# Side-chain swaps in a nanobody against an FeS cluster biogenesis protein

The target is an FeS cluster biogenesis domain-containing protein from Gammaproteobacteria.

Target sequence: MITVSPAAAEQIRKSAEETDAEGMCLRVAARVTPDEALDYGMGFDDPRDDDLRNTSEGIDIVVAPSSADLLHGTHIDYVQLETGEYNFIFQNPNDPAQKPIKE

Starting nanobody, numbered sequentially along the chain: QVKLQESGGGLVQPGESLTLSCAVSVRFFLFYSLGWYRQAPGKQREMVASITLTGTTNYLDSVKGRFTVSRDNTKNTVKLQMNSLKPEDTAIYYCNADNSVLSPGYEYWGQGTQVTVSS

Backbone model:
Amino acid sequence: MITVSPAAAEQIRKSAEETDAEGMCLRVAARVTPDEALDYGMGFDDPRDDDLRNTSEGIDIVVAPSSADLLHGTHIDYVQLETGEYNFIFQNPNDPAQKPIKE
Amino acid sequence: QVKLQESGGGLVQPGESLTLSCAVSVRFFLFYSLGWYRQAPGKQREMVASITLTGTTNYLDSVKGRFTVSRDNTKNTVKLQMNSLKPEDTAIYYCNADNSVLSPGYEYWGQGTQVTVSS
Repeated sequence: MITVSPAAAEQIRKSAEETDAEGMCLRVAARVTPDEALDYGMGFDDPRDDDLRNTSEGIDIVVAPSSADLLHGTHIDYVQLETGEYNFIFQNPNDPAQKPIKE
Repeated sequence: QVKLQESGGGLVQPGESLTLSCAVSVRFFLFYSLGWYRQAPGKQREMVASITLTGTTNYLDSVKGRFTVSRDNTKNTVKLQMNSLKPEDTAIYYCNADNSVLSPGYEYWGQGTQVTVSS
């Protein structure tokens, strides 16, 4: 199950409206890099029969089986970084780069 | 309709700086990873710098510390600050927008801008 914050949902809806993709699902994807970190992807797409689906903040989210374990429990937010730029962030318990490292 | 337009290339002396800029007219700019690649005569195209949709950056080892990539999500641009330029940096520099994690068909390239560092 993937969730989005209200801020992320608002930005996703704006992007859909601006590009005539209203009513489409948000596809979220991930893959493991050679360094064992995660690359993330998002886009608007039609659902497929083998997708995992859920709705969060009015956004219909789809995930292909190949990404499902990598993305389980991910929360997507849209935040202002210290640079002043707004970015999507993926708070993902399965991402090694986001886990605290102890010696 | 997707267009990537590079600017800022030119002829400079060793040790000087240039800033490349790329205007990216993709749908859903916020969803793309952006990058700069270069190709010198007789060589294969190589990744120079990238910045993901979450702001994470990666660099070719030979440019680390000299080049900085950044994105402006308000203006839909990606920039490459190139400091301490060397003759070996001479190449055509290409802007790239990539969402291939989502689907293989979502990768786009600019036409390139020439950077020449005189010897």

All structures and binding effects here are model predictions, and experiments might show otherwise.

## Contacts from CDR3 and CDR1

Q: What does asparagine do in place of Ser100, a CDR3 residue that only grazes the target's Arg31?

A: Predicted binding is weaker than for the starting design, which is kept. Asparagine makes the same faint contact. The binder's Phe28 loses the target's Phe44, and its framework Asp72 meets the like-charged target Glu85, either of which may contribute.

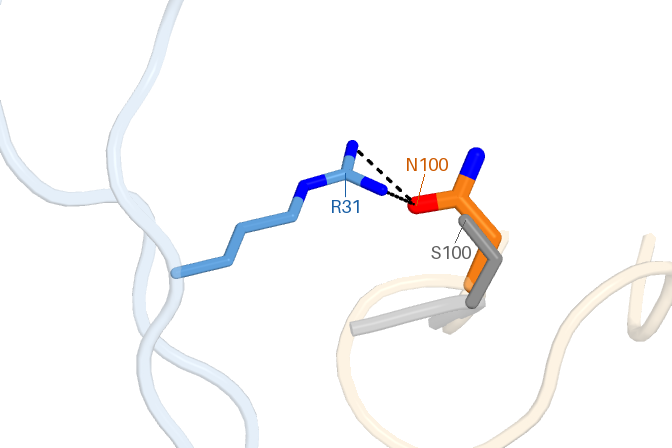
Asparagine in place of Ser100 by the target's Arg31, with the old side chain gray, the new one orange and target residues blue. In every panel, a dashed line is a polar contact in that particular model; only those that persist from model to model count as bonds in the text.

Q: What about alanine in place of Phe31, whose CDR1 ring rests against the target's Leu26, Met42, Gly43, Phe44 and Phe88?

A: Predicted binding is much stronger, and this becomes the best design so far. Alanine touches only Met42, but the binder's Phe28 leaves the target's Thr19 and gains Met42, Gly43 and Phe88. Removing one ring apparently lets another settle into this largely hydrophobic patch.

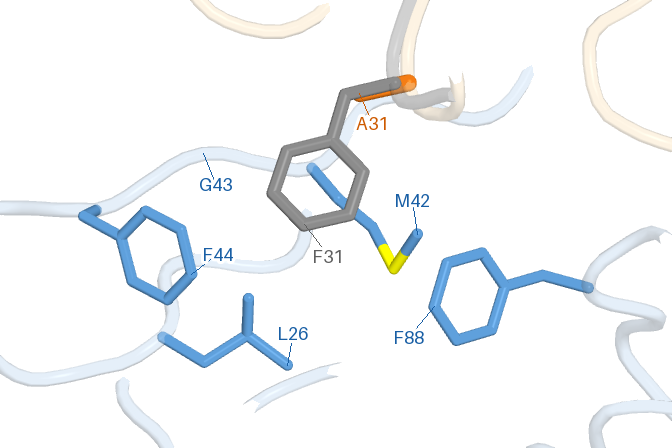
Alanine in place of Phe31, with the target's Leu26, Met42, Gly43, Phe44 and Phe88.

Q: With Ala31 carried forward, how does glycine fare in place of Ser100, at the edge of the target's Arg31?

A: The variant is inferior by the score and is dropped. The faint contact persists, so the contacts do not explain the loss.

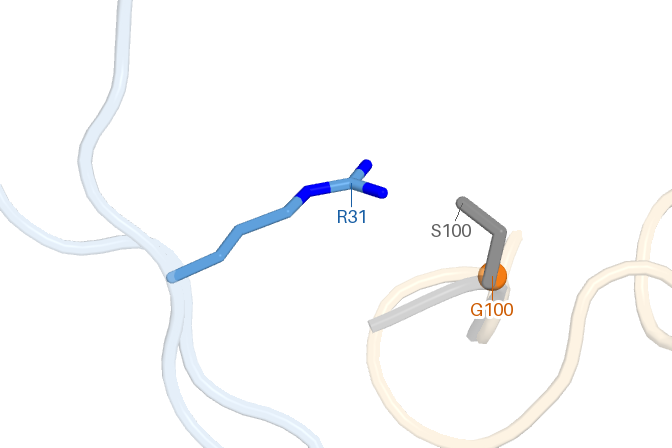
Glycine in place of Ser100, near the target's Arg31.

Q: Leu102 in CDR3 lies against the target's Arg27, Met42 and Gly43. What happens with serine in its place?

A: Predicted binding is far weaker, and leucine stays. The model cannot place the variant reliably. A small polar side chain probably leaves this surface poorly covered.

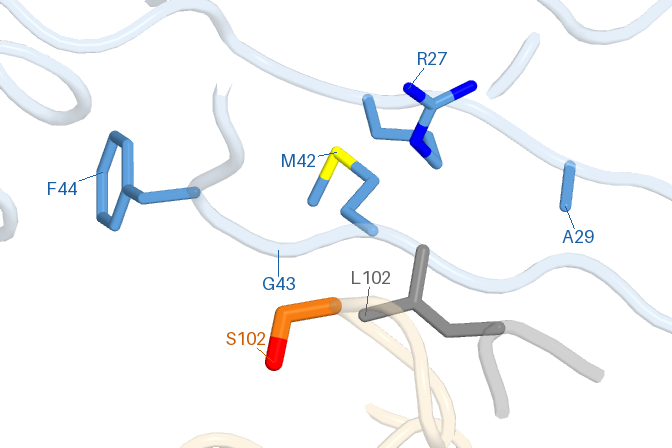
Serine in place of Leu102, overlaid on the earlier pose by the target's Arg27, Met42 and Gly43.

## CDR2 and the loops on either side

Q: What follows from leucine in place of Ala31 together with phenylalanine in place of Leu53? Ala31 touches the target's Met42, while Leu53 in CDR2 meets the target's Tyr40 and Phe90 and hydrogen-bonds through its backbone to Asn87.

A: By the score the pair is far inferior, and neither swap is kept. No dependable pose emerges. Leucine could crowd the space the binder's Phe28 has taken, though either enlargement might be responsible.

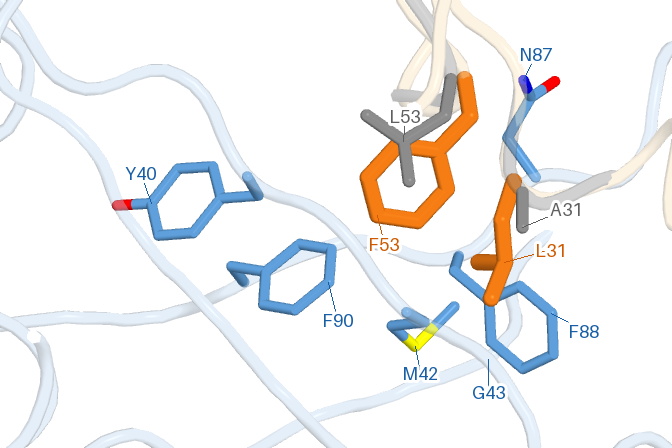
Leucine in place of Ala31 and phenylalanine in place of Leu53, overlaid on the earlier pose by the target's Tyr40, Met42 and Phe90.

Q: And serine in place of Thr54, with phenylalanine in place of Leu102? Thr54 in CDR2 touches the target's Phe90, and Leu102 covers its Arg27, Met42 and Gly43.

A: This variant is superior by the score and becomes the best design so far. Ser54 hydrogen-bonds to the backbone of the target's Phe88 and touches Ile89, perhaps because losing a methyl group lets the hydroxyl reach the strand. Phe102 keeps leucine's contacts and adds the target's Gly41 and Asp45. This comparison alone cannot divide the credit.

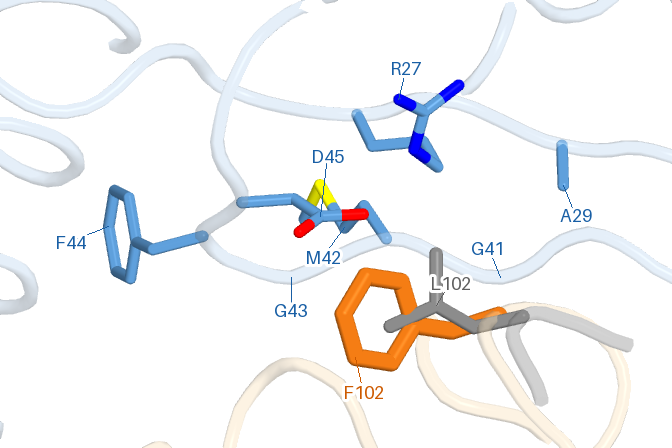
Phenylalanine in place of Leu102, with the target's Arg27, Gly41, Met42, Gly43 and Asp45.

Q: What comes of aspartate in place of Phe28 and glutamine in place of Phe102? The CDR1 ring contacts the target's Ser15, Met42, Gly43, Phe44 and Phe88, and the CDR3 ring its Arg27, Gly41, Met42, Gly43 and Asp45.

A: Predicted binding is much weaker, so both rings stay. The pose becomes uncertain. Both swaps put polar groups where nonpolar packing was, and either could be costly.

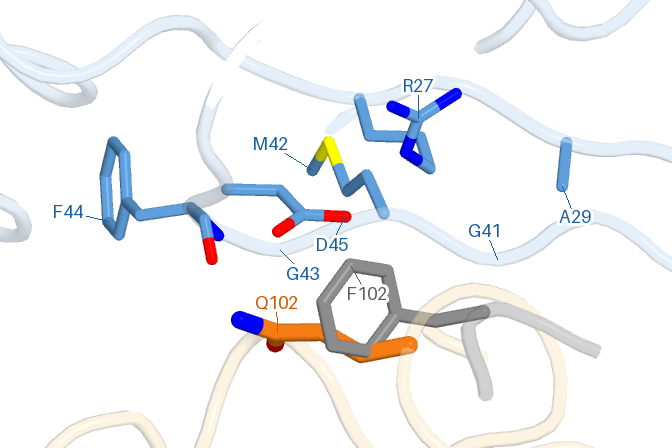
Glutamine in place of Phe102, overlaid on the earlier pose by the target's Arg27, Met42 and Asp45.

Q: The binder's Arg27 in CDR1 touches the target's Thr19, hydrogen-bonds to its backbone and forms a salt bridge with Asp20. How does tyrosine do in its place?

A: It is far inferior by the score, and arginine is retained. The model finds no convincing placement. Tyrosine cannot supply the salt bridge, which suggests that positive charge matters here.

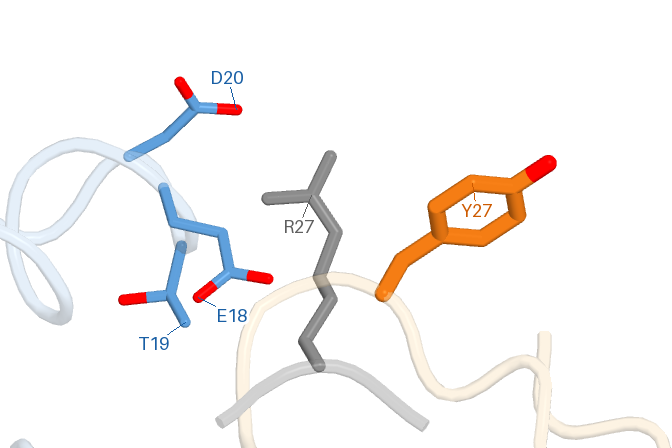
Tyrosine in place of the binder's Arg27, overlaid on the earlier pose by the target's Glu18, Thr19 and Asp20.

Q: What about glutamine in place of Gly55 and tryptophan in place of Asn99? Gly55 in CDR2 brushes the target's Leu81 and Asn87, and Asn99 in CDR3 hydrogen-bonds to the backbone of the target's Met42.

A: The pair is set aside, with far weaker predicted binding. Its position on the target is unresolved. Added bulk at either site, or loss of the asparagine's bond, could be the cause.

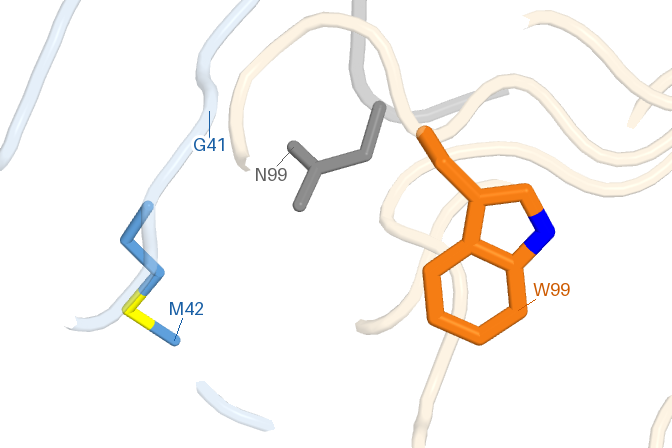
Tryptophan in place of Asn99, overlaid on the earlier pose by the target's Gly41 and Met42.

## Around the target's Phe88 and Met42

Q: What does alanine do in place of Leu30, the CDR1 residue nestled against the target's Gln11, Tyr78 and Phe88?

A: Predicted binding is much weaker, and leucine stays. The nanobody adopts a different pose, in which its Ala30 has no consistent target contact. Leucine's reach toward the two aromatic rings probably helps anchor the loop.

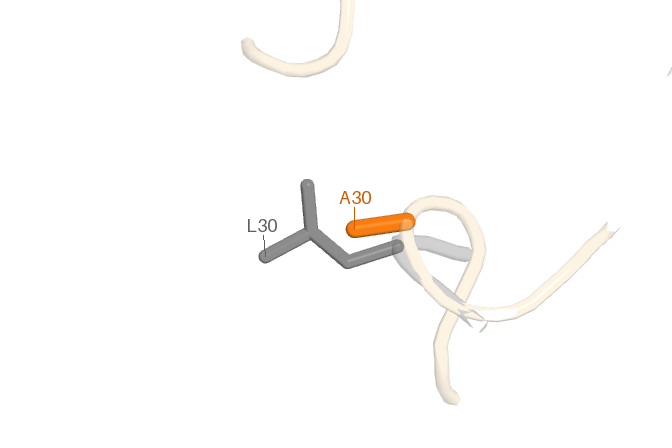
Alanine in place of Leu30, with the earlier binder overlaid on the new pose and no target residue near enough to draw.

Q: How does glycine in place of Ser54 fare alongside leucine in place of Phe102? Ser54 bonds to the target's Phe88 backbone and touches Ile89, while Phe102 spans its Arg27, Gly41 to Gly43 and Asp45.

A: The variant is inferior by the score and is not kept. Gly54 loses the hydrogen bond and merely skims the target's Asn87 to Phe90. Leu102 retains the target's Arg27, Gly41 and Met42, and the binder's Leu53 gains Gly41 and Met42. Either the lost bond or the smaller side chain at 102 might be responsible.

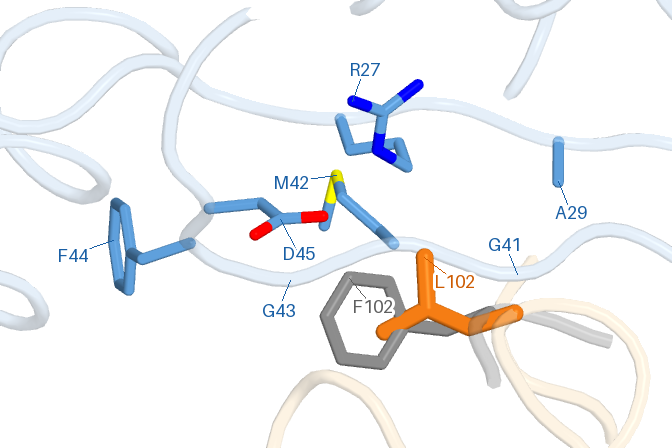
Leucine in place of Phe102 in the paired variant, with the target's Arg27, Gly41 and Met42.

Q: What if leucine in place of Phe102, over that same patch, is the only swap?

A: Predicted binding is about the same, and the best design so far keeps phenylalanine. Leucine touches the target's Arg27, Met42 and Gly43, so the ring's extra contacts seem to add little. That points to position 54 as the main source of both the earlier gain with serine and the loss with glycine.

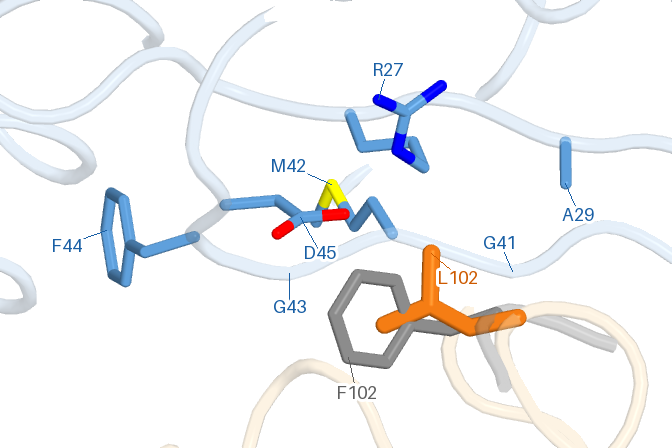
Leucine alone in place of Phe102, with the target's Arg27, Met42 and Gly43.

Q: What happens with tyrosine in place of Phe28, amid the target's Ser15, Met42, Gly43, Phe44 and Phe88?

A: By the score it is far inferior, and phenylalanine stays. No trustworthy pose is found. Tyrosine adds only a hydroxyl, so the site probably lacks room or a bonding partner for it.

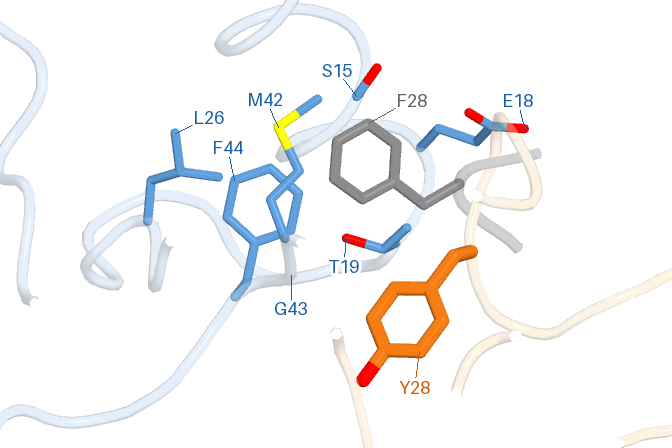
Tyrosine in place of Phe28, overlaid on the earlier pose by the target's Ser15, Met42 and Phe44.

Q: And isoleucine in place of Phe28 at that site, with aspartate in place of Gly55, which grazes the target's Leu81 and Asn87?

A: Predicted binding is far weaker, and both swaps are dropped. The model cannot settle on a pose. Branched isoleucine may fit a flat ring's space poorly, or aspartate may disturb CDR2.

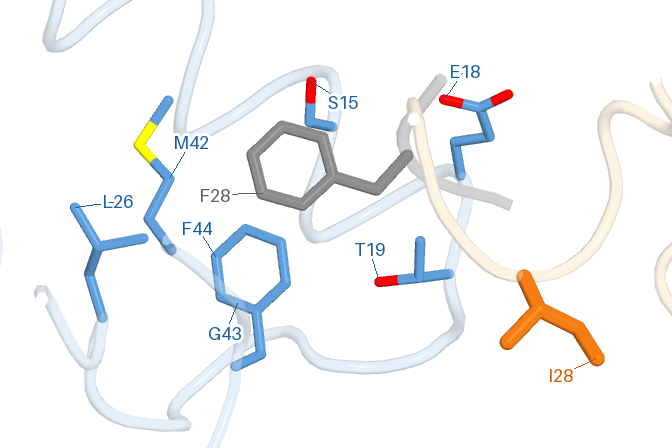
Isoleucine in place of Phe28, overlaid on the earlier pose by the target's Ser15, Met42 and Phe44.

Q: What about valine in place of Leu30 and tyrosine in place of Ser54? Leu30 meets the target's Gln11, Tyr78 and Phe88, while Ser54 bonds to the Phe88 backbone and touches Ile89.

A: This variant is far inferior by the score and is discarded. Val30 reaches only Phe88. Tyr54 bonds instead to the target's Leu38 backbone and lies against Tyr40 and Phe90, while the binder's Arg27 loses its bond to the target's Thr19. The new contacts apparently cannot offset the lost ones, though neither swap can be blamed alone.

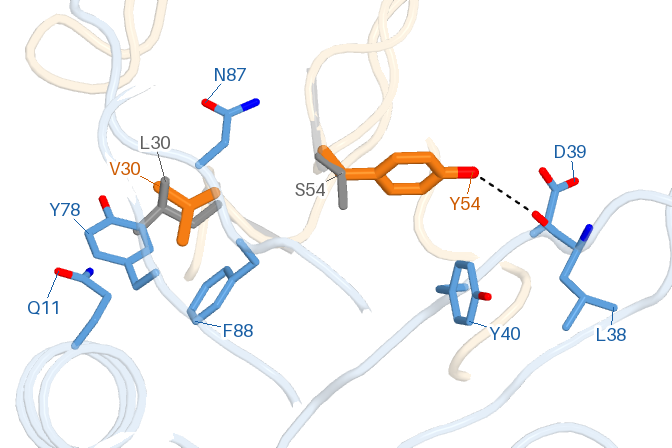
Valine in place of Leu30 and tyrosine in place of Ser54, with the target's Leu38, Tyr40, Tyr78 and Phe88.

## CDR3 along the target's strands

Q: Val101 sits against the target's Ala29, Ala30, Arg31, Asp39, Tyr40 and Gly41. What does glutamine do in its place?

A: Valine stays, since predicted binding is much weaker. The variant has no reliable placement. A compact nonpolar group probably suits this niche across two strands better than a longer polar one.

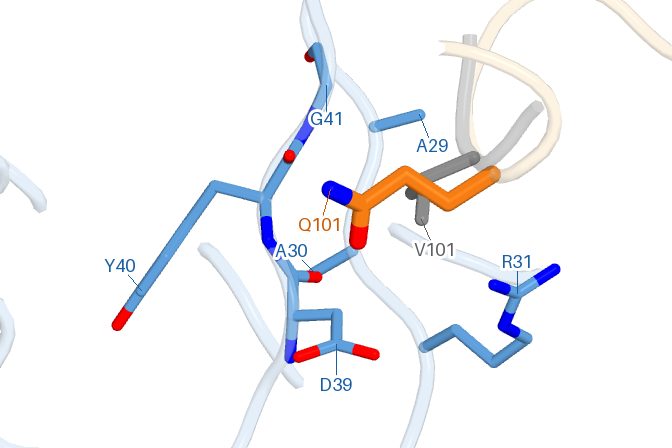
Glutamine in place of Val101, overlaid on the earlier pose by the target's Ala29 to Arg31 and Asp39 to Gly41.

Q: What comes of methionine in place of Phe28 and aspartate in place of Phe102? Both rings touch the target's Met42 and Gly43, the first also reaching its Ser15, Phe44 and Phe88, the second its Arg27, Gly41 and Asp45.

A: The pair is far inferior by the score and is not adopted. Its pose is uncertain. Methionine lacks the ring's shape, and aspartate brings charge to a site that accepts leucine or phenylalanine, so either may be at fault.

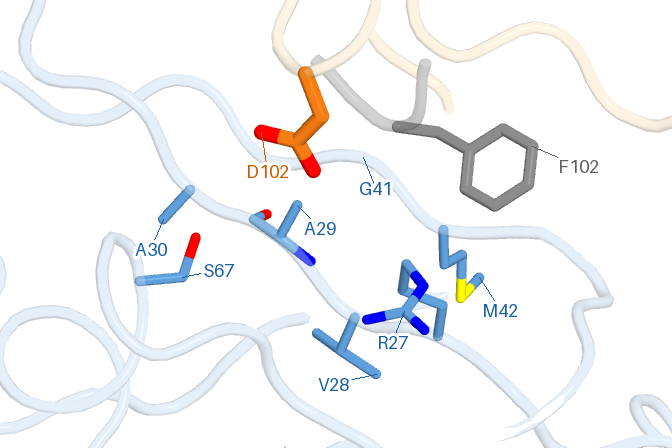
Aspartate in place of Phe102, overlaid on the earlier pose by the target's Arg27, Gly41 and Met42.

Q: How does arginine fare in place of Asn99, which hydrogen-bonds to the target's Met42 backbone?

A: Predicted binding is far weaker, and asparagine is kept. No credible pose results. Arginine can donate hydrogen bonds too, but is probably too long to make this one.

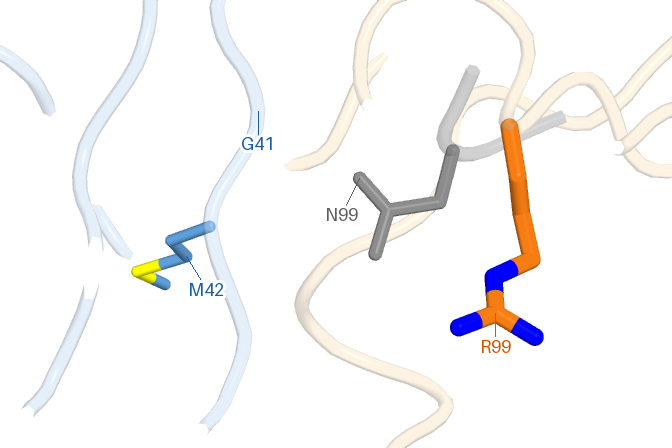
Arginine in place of Asn99, overlaid on the earlier pose by the target's Gly41 and Met42.

Q: What about proline in place of Gly55, which brushes the target's Leu81 and Asn87, with phenylalanine in place of Ser100, which grazes its Arg31?

A: By the score this is far inferior, so neither swap is kept. The pose shifts. Pro55 only skims Asn87, while Phe100 covers the target patch that the binder's Val101 occupies in the best design so far. The binder's Arg27 loses its salt bridge, and its Phe28 trades the target's Ser15 for Thr19. New hydrogen bonds to the backbone of the target's Asp20 and Met42 apparently do not compensate, and either swap could drive the shift.

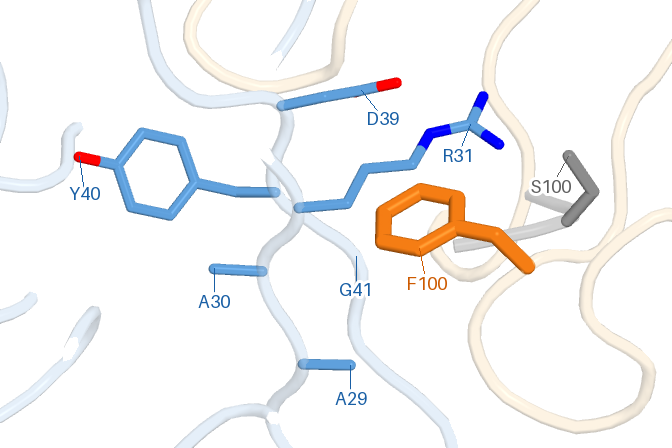
Phenylalanine in place of Ser100, with the target's Ala29 to Arg31 and Asp39 to Gly41.

## The whole interface

The best design overall has alanine in place of Phe31, serine in place of Thr54 and phenylalanine in place of Leu102. Its modelled interface is confident, and its predicted binding is much stronger than the starting design's.

Final sequence: QVKLQESGGGLVQPGESLTLSCAVSVRFFLAYSLGWYRQAPGKQREMVASITLSGTTNYLDSVKGRFTVSRDNTKNTVKLQMNSLKPEDTAIYYCNADNSVFSPGYEYWGQGTQVTVSS

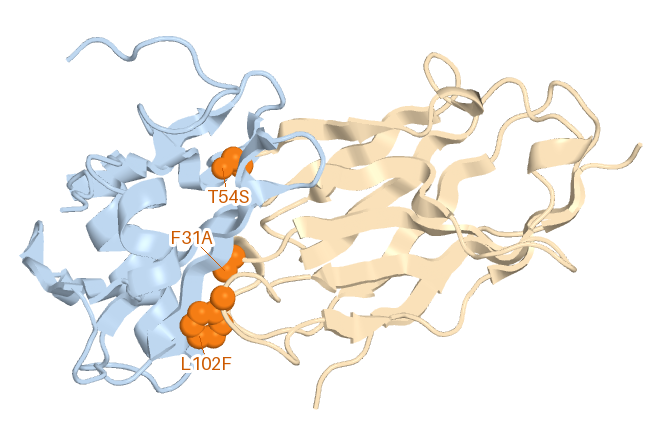
The final complex, with the target pale blue, the binder pale orange and the changed side chains as orange spheres.

The predictions favor nonpolar packing around the target's Met42 and Phe88, with little spare room. In CDR1, that means phenylalanine at 28, leucine at 30 and a small alanine at 31. In CDR3, it means a compact valine at 101 and either leucine or phenylalanine at 102.

They also favor well-placed polar groups on the binder: arginine at 27 for the target's Asp20, serine at 54 for its Phe88 backbone, and asparagine at 99 for its Met42 backbone. The binder's Leu53 and framework Asn73 contact the target's Asn87 and nearby residues, though neither is tested alone. Serine is preferred at 100 for unclear reasons, and glycine at 55 is the cautious choice, since it is only replaced in paired swaps.

The predictions argue against polar side chains at binder positions 28, 101 and 102, shortening Leu30, restoring the ring at 31, lengthening Asn99 and removing the charge at 27.